Mutations in an antibody Fv against diphthamide biosynthesis protein 3

The starting design is an antibody Fv that sits against an acidic stretch near the N terminus of diphthamide biosynthesis protein 3 and a neighboring, more hydrophobic patch. All structures and outcomes here are computed predictions, untested by experiment.

Target sequence: MVVFHDEVEIEDFQYDEDSETYFHPCLCGDNFSITKEDLENGEDVATCPSCSLIIKVIYDKDQFMCGETVPPPSINKELVQR

Starting design: VH: QVQLQESGPGLVKPSETLSLTCTVSGGSISSAAYYWGWIRQPPGKGLEWIGSISFSGSTYYNPSLKSRVTISVDTSKNQFSLKMNSMTAADTAVYYCARILMLEAGFFGGGPRRKIAYWGQGTLVTVSS VL: QSALTQPPSVSGAPGQRVAISCTGSSANIGDDNEVHWYQQLPRTAPKLLIYGNDKRKSGVPDRFSGSQSGTSASLVITGLQPEDEADYFCQSFDDSLDALVFGTGTKVTVL

In silico complex, binder last:
Amino acid sequence: MVVFHDEVEIEDFQYDEDSETYFHPCLCGDNFSITKEDLENGEDVATCPSCSLIIKVIYDKDQFMCGETVPPPSINKELVQR
Amino acid sequence: QVQLQESGPGLVKPSETLSLTCTVSGGSISSAAYYWGWIRQPPGKGLEWIGSISFSGSTYYNPSLKSRVTISVDTSKNQFSLKMNSMTAADTAVYYCARILMLEAGFFGGGPRRKIAYWGQGTLVTVSS
Amino acid sequence: QSALTQPPSVSGAPGQRVAISCTGSSANIGDDNEVHWYQQLPRTAPKLLIYGNDKRKSGVPDRFSGSQSGTSASLVITGLQPEDEADYFCQSFDDSLDALVFGTGTKVTVL
Repeated sequence: MVVFHDEVEIEDFQYDEDSETYFHPCLCGDNFSITKEDLENGEDVATCPSCSLIIKVIYDKDQFMCGETVPPPSINKELVQR
Repeated sequence: QVQLQESGPGLVKPSETLSLTCTVSGGSISSAAYYWGWIRQPPGKGLEWIGSISFSGSTYYNPSLKSRVTISVDTSKNQFSLKMNSMTAADTAVYYCARILMLEAGFFGGGPRRKIAYWGQGTLVTVSS
Repeated sequence: QSALTQPPSVSGAPGQRVAISCTGSSANIGDDNEVHWYQQLPRTAPKLLIYGNDKRKSGVPDRFSGSQSGTSASLVITGLQPEDEADYFCQSFDDSLDALVFGTGTKVTVL
């Protein structure tokens, strides 16, 4: 049985454009994290690498899973390849 | 799913103390990002923040109510509580508990501070003899 | 007195645009003091609509939008629908009071 420490809406994460990763603070002083790619693949679990706590990420999967949906205004890998 | 539920008496006599408890389910009250708050609304009127508490016990009170309010937390029960002394008819209101985002500027910059996405359903407290 | 002032009521016909102002001061609107907006249907808890001045909560239709300029904020509802009839409250943090503050509330009526 999976027991989540908390449920956190994606709007309560801070996005880092360089790593393309969403972060939310953990009690241990590290962060829960989930990547943009994980969200695009339908993942909804963020983990804290230091204490192994997990939280459920609440988000609109259509925003991230639909190929026609443009992600939040962040630079994606295609700009690097031009 | 994280839910908050108020419990306590619906009727309080003038001059007595209101005591309410909020039970948090589906998530832990122990949080680095959220504070736990009480907000009230007199019938047909606006919302008033009463105060907030962190899981470690740090309290923040509305200055207009501070002299008669005590908020406490019991992490072992996943609950936090409100006590308000010297109740009067003006204190008749619906009382809500809430999870308040308190992310400060820092690690990745500031998030949207003090937003309240999760509310209890509310409990009416009437002050009457 | 409330630190944030809203008009007591606004109204519009279905499909029309309504705007709700939230007037504050330099102590509570602007810079680091962002405005959030809540919809409250009768006998229910407030529901977050807009946070951080202009960001829609997940699931909120795009006909709701928020903005902030100077010491004021605005909630705009376009394409007004009957289900939008509710009370609306703005909320921020007041640095001088060291307190969360709510607006006086606005009843939206759909004609």

Binder residues carry H: for the heavy chain or L: for the light, and target residues have no prefix. Numbering is sequential along each chain and follows no antibody scheme.

On the acidic stretch, H:Arg99 forms a salt bridge with Asp6, H:Lys115 with Asp12 and L:Lys57 with Glu9, while H:Tyr34 hydrogen-bonds to Asp12. On the patch, H:Ala32, H:Ala33, H:Phe55 and H:Leu103 together cover Pro25 and Leu27, and H:Phe108 lies against Phe23. Each design is built on the baseline, the best design so far, and compared with it.

The first design combines H:L101I and L:S58G. H:Leu101 in CDR-H3 rests against Asp12, and the backbone of L:Ser58 in CDR-L2 hydrogen-bonds to Glu11. Predicted binding is about the same, and the baseline stands. In a shifted pose, H:Ile101 still meets Asp12, while L:Gly58 has no lasting contact. The Glu11 bond may matter little, unless the two mutations offset each other.

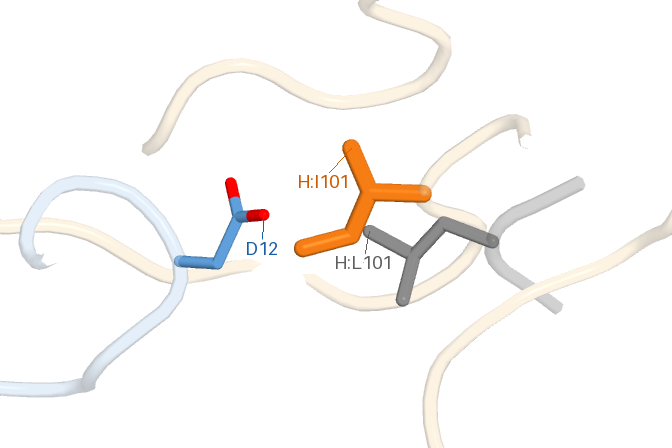
H:L101I beside Asp12, with the old side chain in gray, the new one in orange and the target in blue. The close-ups each come from a single predicted structure, whose polar contacts are dashed; the text counts only contacts that most of the models share.

H:G110D replaces a CDR-H3 glycine that only grazes Gln14. The design scores about level with the baseline and is not kept. H:Asp110 finds no regular partner, which may be why its charge is tolerated near an acidic target. Nearby, H:Phe107 gains contact with Pro25.

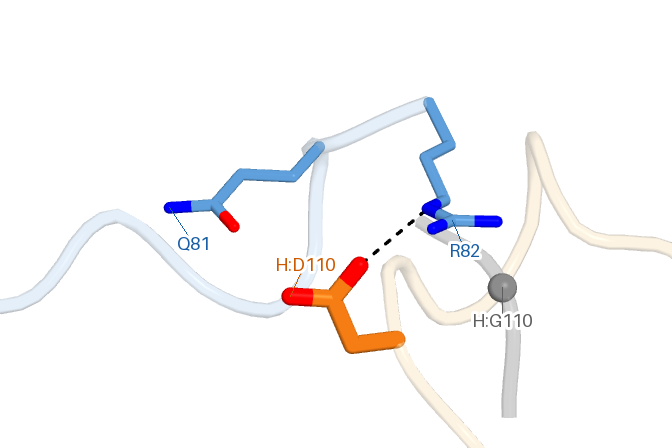
H:G110D with Gln81 and Arg82, the old binder laid onto the new pose.

H:K115R changes the CDR-H3 lysine that pairs with Asp12. The modelled interaction gets stronger, and this design becomes the baseline. H:Arg115 keeps the salt bridge and adds a hydrogen bond to the Glu11 backbone, probably because its broad guanidinium group can reach both acceptors at once. The pose shifts too, bringing H:Arg113 against Gln14, L:Lys57 against Glu11 and L:Ser58 into a hydrogen bond with the Asp60 backbone.

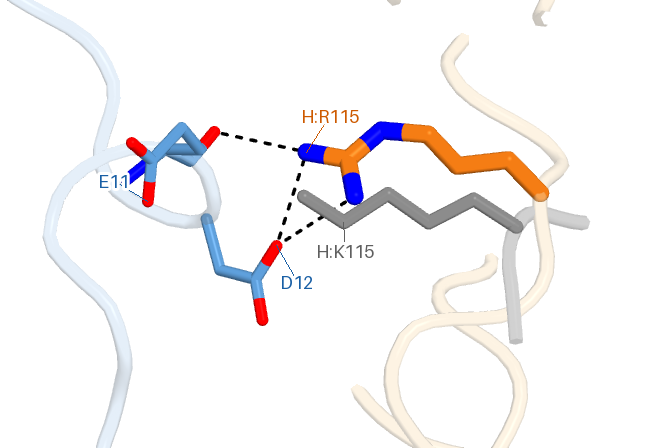
H:K115R with Glu11 and Asp12.

L:Y51E swaps out a framework tyrosine that lies against Glu11. Predicted binding is far weaker, and the mutation is dropped. No reliable pose emerges, so the new contacts are unknown. A plausible cause is the loss of the ring's packing together with repulsion between the new carboxylate and Glu11.

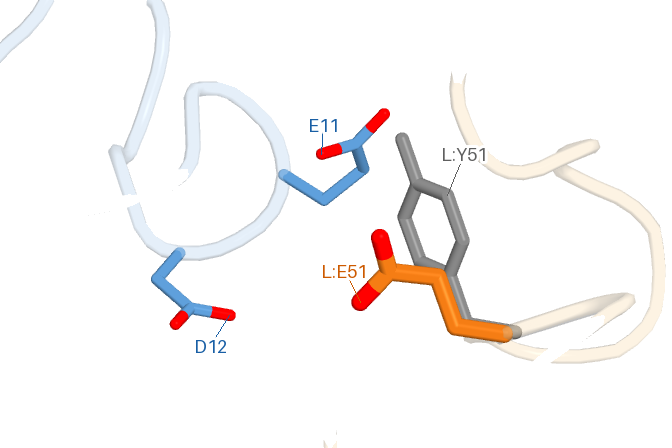
L:Y51E laid onto the earlier pose, with Glu11 and Asp12.

H:R113Y alters a CDR-H3 arginine that hydrogen-bonds to the Phe13 backbone and leans on Gln14. This design scores far below the baseline and is set aside. H:Tyr113 hydrogen-bonds to Gln14, but the binder moves. H:Ser31, H:Ala32 and H:Ala33 gain bonds to Asp6, while H:Gln1 loses its bond to Glu7, H:Val2 its packing there and H:Ser28 its backbone pairing with His5. Trading a flexible cation for a neutral ring seems to disturb the fit well beyond the mutated site.

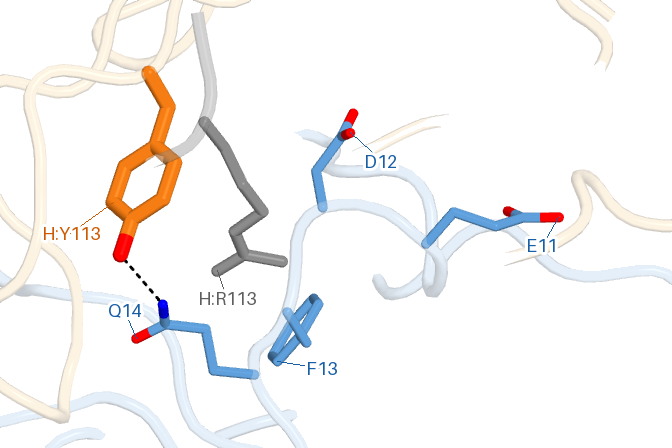
H:R113Y with Glu11, Asp12, Phe13 and Gln14.

The next design pairs H:L101F with the reversion H:R115K. Both old residues contact Asp12, and the arginine also bonds to the Glu11 backbone. The pair is computed to be unfavorable, so the baseline holds. H:Phe101 and H:Lys115 still meet Asp12, and H:Val2 gains a backbone bond to Glu7 as the pose shifts. However, the Glu11 bond disappears along with the other contacts that arrived with H:Arg115. The reversion could account for the result, though the phenylalanine is not tested alone.

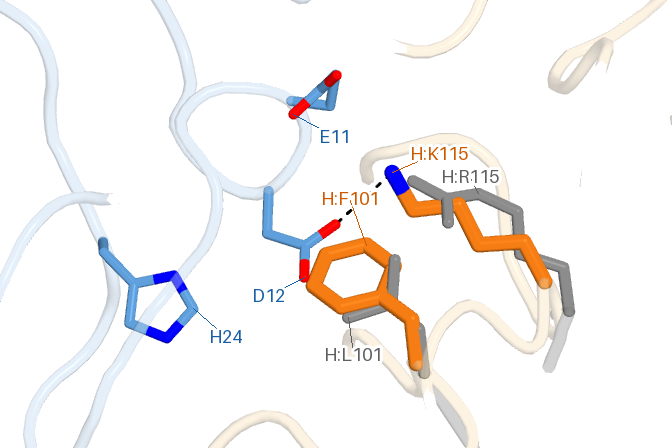
H:R115K and H:L101F with Glu11, Asp12 and His24, the old binder laid onto the new pose.

H:R113K comes together with L:D31A. H:Arg113 contacts Phe13 and Gln14, whereas L:Asp31 in CDR-L1 has no consistent contact with the target. The combination is predicted to boost binding, and both mutations enter the baseline. The contacts do not explain this: H:Lys113 only brushes Gln14, L:Ala31 has no partner, and L:Ser58 loses a hydrogen bond to Gln63. Removing a negative charge while keeping a positive one may suit the acidic target, but neither mutation can be credited alone.

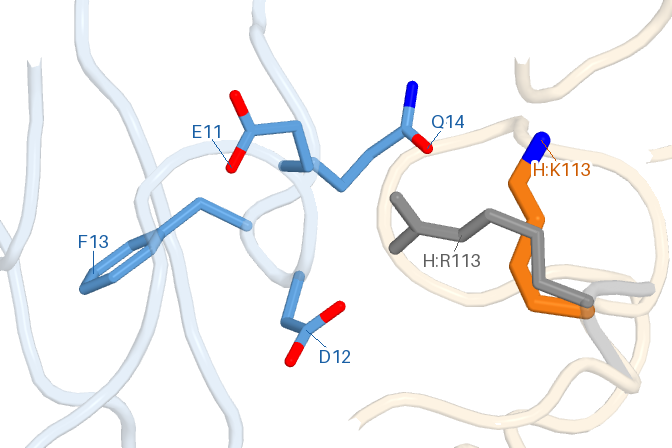
H:R113K with Glu11, Asp12, Phe13 and Gln14.

H:G26P and H:L101N change a CDR-H1 glycine that skims Asp6 and Glu7, and the leucine resting on Asp12. The modelled interaction gets much weaker, and neither is kept. H:Pro26 skims Glu7, and H:Asn101 hydrogen-bonds to Asp12. Other contacts appear, including a salt bridge from H:Arg99 to Asp12, while L:Ser58 loses its bond to Asp60. Little here explains so large a drop. Proline may strain the loop, or the polar asparagine may be costly to bury.

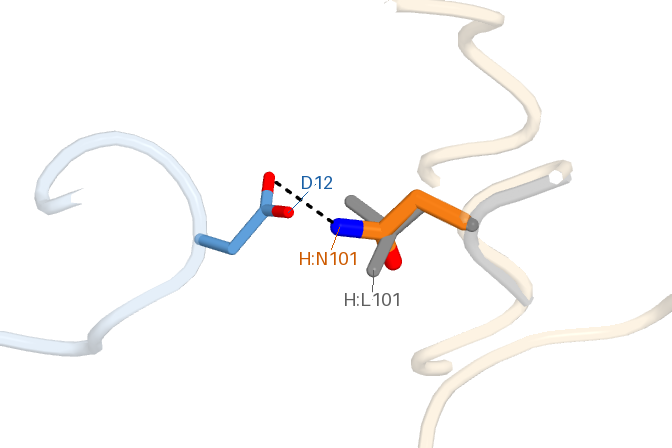
H:L101N with Asp12, the old binder laid onto the new pose.

H:A32Q lengthens a CDR-H1 side chain that sits on Pro25 and Leu27. It is predicted to diminish binding greatly, so the alanine stays. H:Gln32 keeps Leu27 but loses Pro25, and its backbone and neighbors bond to Asp6. The pose shifts, giving up the same His5 and Glu7 contacts as with H:R113Y. The patch probably accommodates a methyl group better than a long polar chain.

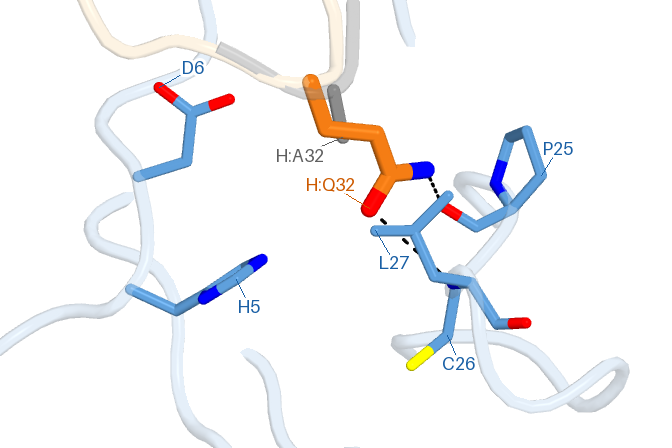
H:A32Q with His5, Asp6, Pro25, Cys26 and Leu27, the old binder laid onto the new pose.

Another design joins H:F108H to L:S58P. H:Phe108 in CDR-H3 lies against Gln14, Phe23 and Asn31, and L:Ser58 bonds to Glu11 and the Asp60 backbone. It scores far below the baseline and is discarded. The complex has no dependable pose. Histidine is more polar than phenylalanine, and proline lacks both serine's hydroxyl and its backbone NH, so either mutation could be responsible.

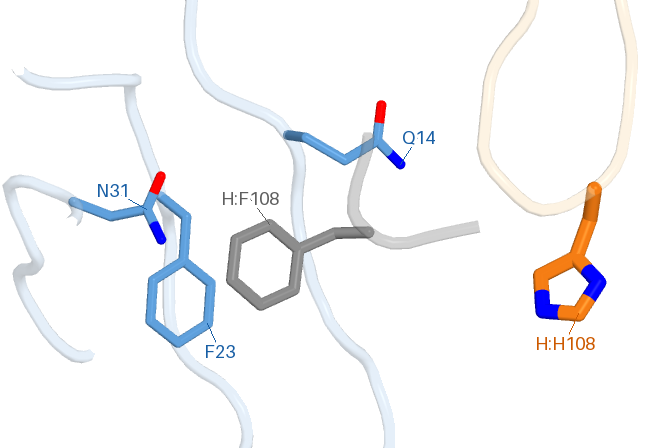
H:F108H laid onto the earlier pose, with Gln14, Phe23 and Asn31.

H:G27W and H:Y34F both fall in CDR-H1. H:Gly27 lightly touches His5 and Asp6, while H:Tyr34 nestles among Val8, Asp12 and His24 and hydrogen-bonds to Asp12. Predicted binding is much weaker, leaving the baseline unchanged. The binder adopts a different pose, with H:Trp27 on Gln14, Asp16 and Phe23, and H:Phe34 on Phe23. The indole may not fit the original site, and losing the tyrosine hydroxyl may loosen an anchor.

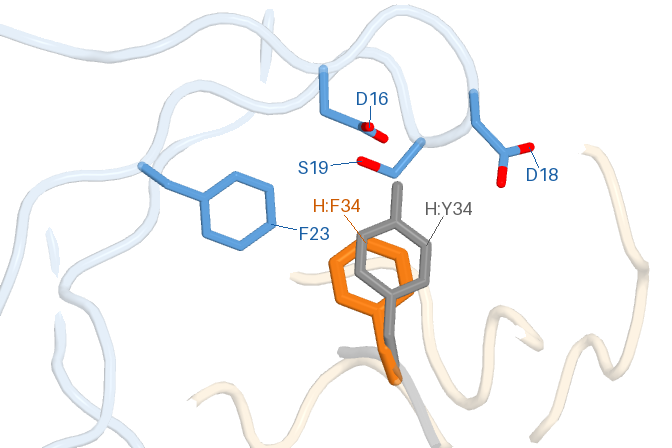
H:Y34F with Asp16, Asp18, Ser19 and Phe23, the old binder laid onto the new pose.

H:Y34L and H:R99I replace that same tyrosine and the CDR-H3 arginine that pairs with Asp6 and bonds to the Glu7 backbone. Together they are computed to be highly unfavorable, and neither is carried forward. The binder cannot be placed with confidence. Aliphatic side chains cannot supply the old hydrogen bonds or salt bridge, which likely leaves the acidic stretch short of partners.

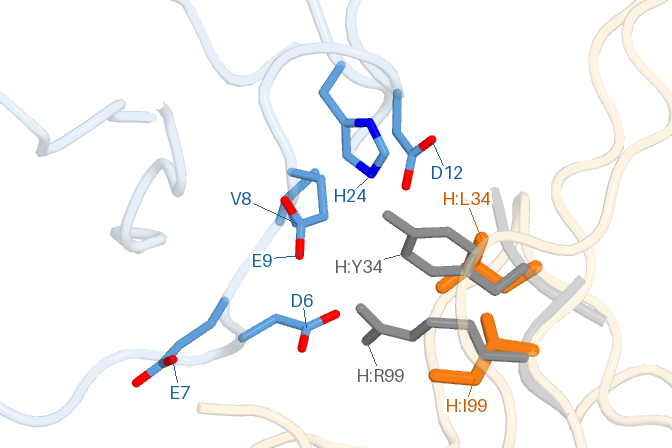
H:Y34L and H:R99I laid onto the earlier pose, with Asp6 through Glu9, Asp12 and His24.

H:S28N, H:S30L and H:I116V are made together. In CDR-H1, H:Ser28 pairs backbone to backbone with His5, and H:Ser30 makes only glancing contact with His5 and Leu27. H:Ile116 in CDR-H3 has no persistent contact. The design scores above the baseline and replaces it. H:Asn28 hydrogen-bonds to both the backbone and side chain of His5, fits against His5 and Asp6, and bonds to Asp6 through its own backbone. H:Leu30 makes a backbone bond to His5, and H:Val116 remains unengaged. A fuller grip on His5 and Asp6 is the likely reason, although the share of each mutation is unknown.

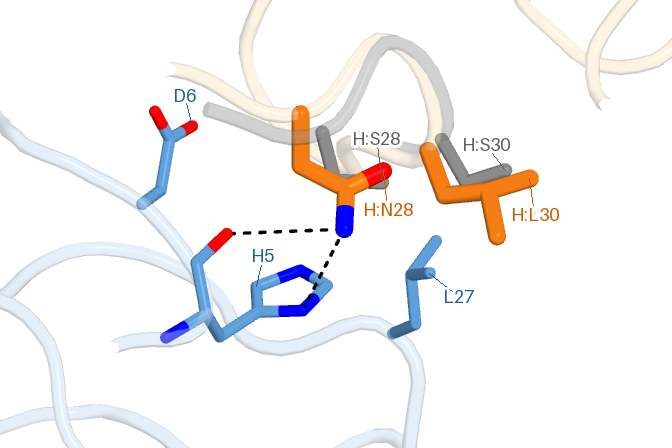
H:S28N and H:S30L with His5, Asp6 and Leu27.

H:G27F and H:A33P alter the glycine that just reaches Asp6 and the CDR-H1 alanine seated on His24 and Pro25. The pair is predicted to diminish binding sharply and is not kept. No trustworthy pose is available to show why. As with tryptophan, a ring in place of H:Gly27 may crowd the loop, but the proline could equally distort it.

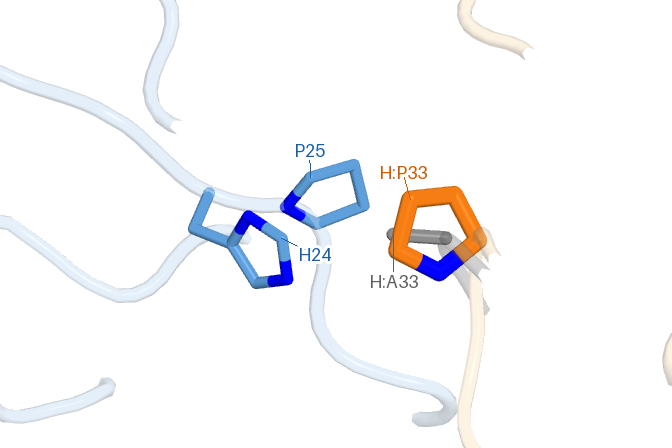
H:A33P with His24 and Pro25.

H:Y34D changes only the tyrosine that contacts Val8, Asp12 and His24. The modelled interaction gets far weaker, and the tyrosine is retained. In a shifted pose, H:Asp34 lies close to the like charge of Asp6. H:Arg99 loses its bond to Glu7 and H:Phe107 leaves Gln14 and Phe23, while H:Leu103 reaches Gln14 and H:Tyr118 reaches Glu9. Repulsion probably compounds the loss of the ring and its hydrogen bond.

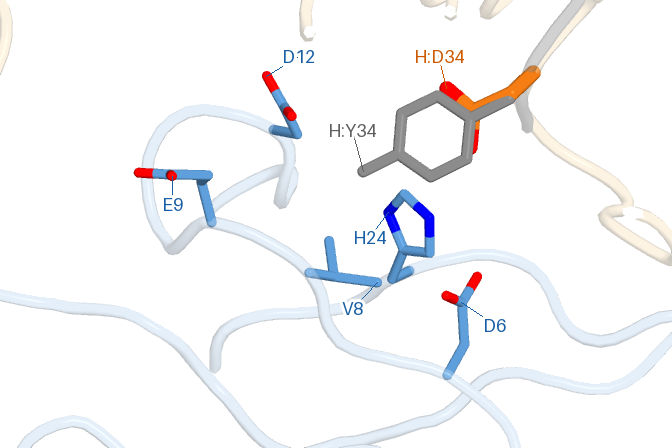
H:Y34D with Asp6, Val8, Glu9, Asp12 and His24.

The best design overall carries H:S28N, H:S30L, H:R113K, H:K115R, H:I116V and L:D31A. Its predicted binding is far stronger than that of the starting design, and its interface is modelled with confidence.

Final design: VH: QVQLQESGPGLVKPSETLSLTCTVSGGNILSAAYYWGWIRQPPGKGLEWIGSISFSGSTYYNPSLKSRVTISVDTSKNQFSLKMNSMTAADTAVYYCARILMLEAGFFGGGPKRRVAYWGQGTLVTVSS VL: QSALTQPPSVSGAPGQRVAISCTGSSANIGADNEVHWYQQLPRTAPKLLIYGNDKRKSGVPDRFSGSQSGTSASLVITGLQPEDEADYFCQSFDDSLDALVFGTGTKVTVL

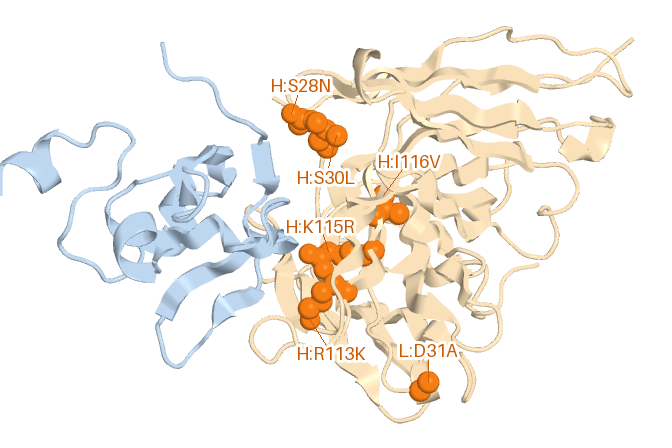
The whole final complex, with the target in pale blue, the binder in pale orange and the side chains that differ from the start as orange spheres.

Against this target, the predictions favor cations and hydrogen-bond donors along the acidic stretch: H:Arg99 at Asp6, L:Lys57 at Glu9, and H:Tyr34 and H:Arg115 at Asp12. Single mutations support arginine over lysine at H:115, tyrosine over an acid at H:34 and L:51, and a cation over tyrosine at H:113. On the hydrophobic patch, the favored arrangement has small side chains at H:32 and probably H:33 against Pro25, flanked by H:Phe55 and H:Leu103, with H:Phe107 and H:Phe108 on Phe23. At His5, an asparagine at H:28 appears useful, though it is seen only alongside other mutations.

The predictions disfavor new carboxylates facing the acidic stretch and a long polar side chain at H:32. Less certainly, since the evidence comes from paired mutations, they also argue against large rings at H:27 and prolines in the contacting parts of CDR-H1 and CDR-L2. They favor added hydrogen bonds when the existing hold on His5, the acidic stretch and Pro25 is preserved, and even then a new bond does not guarantee a gain.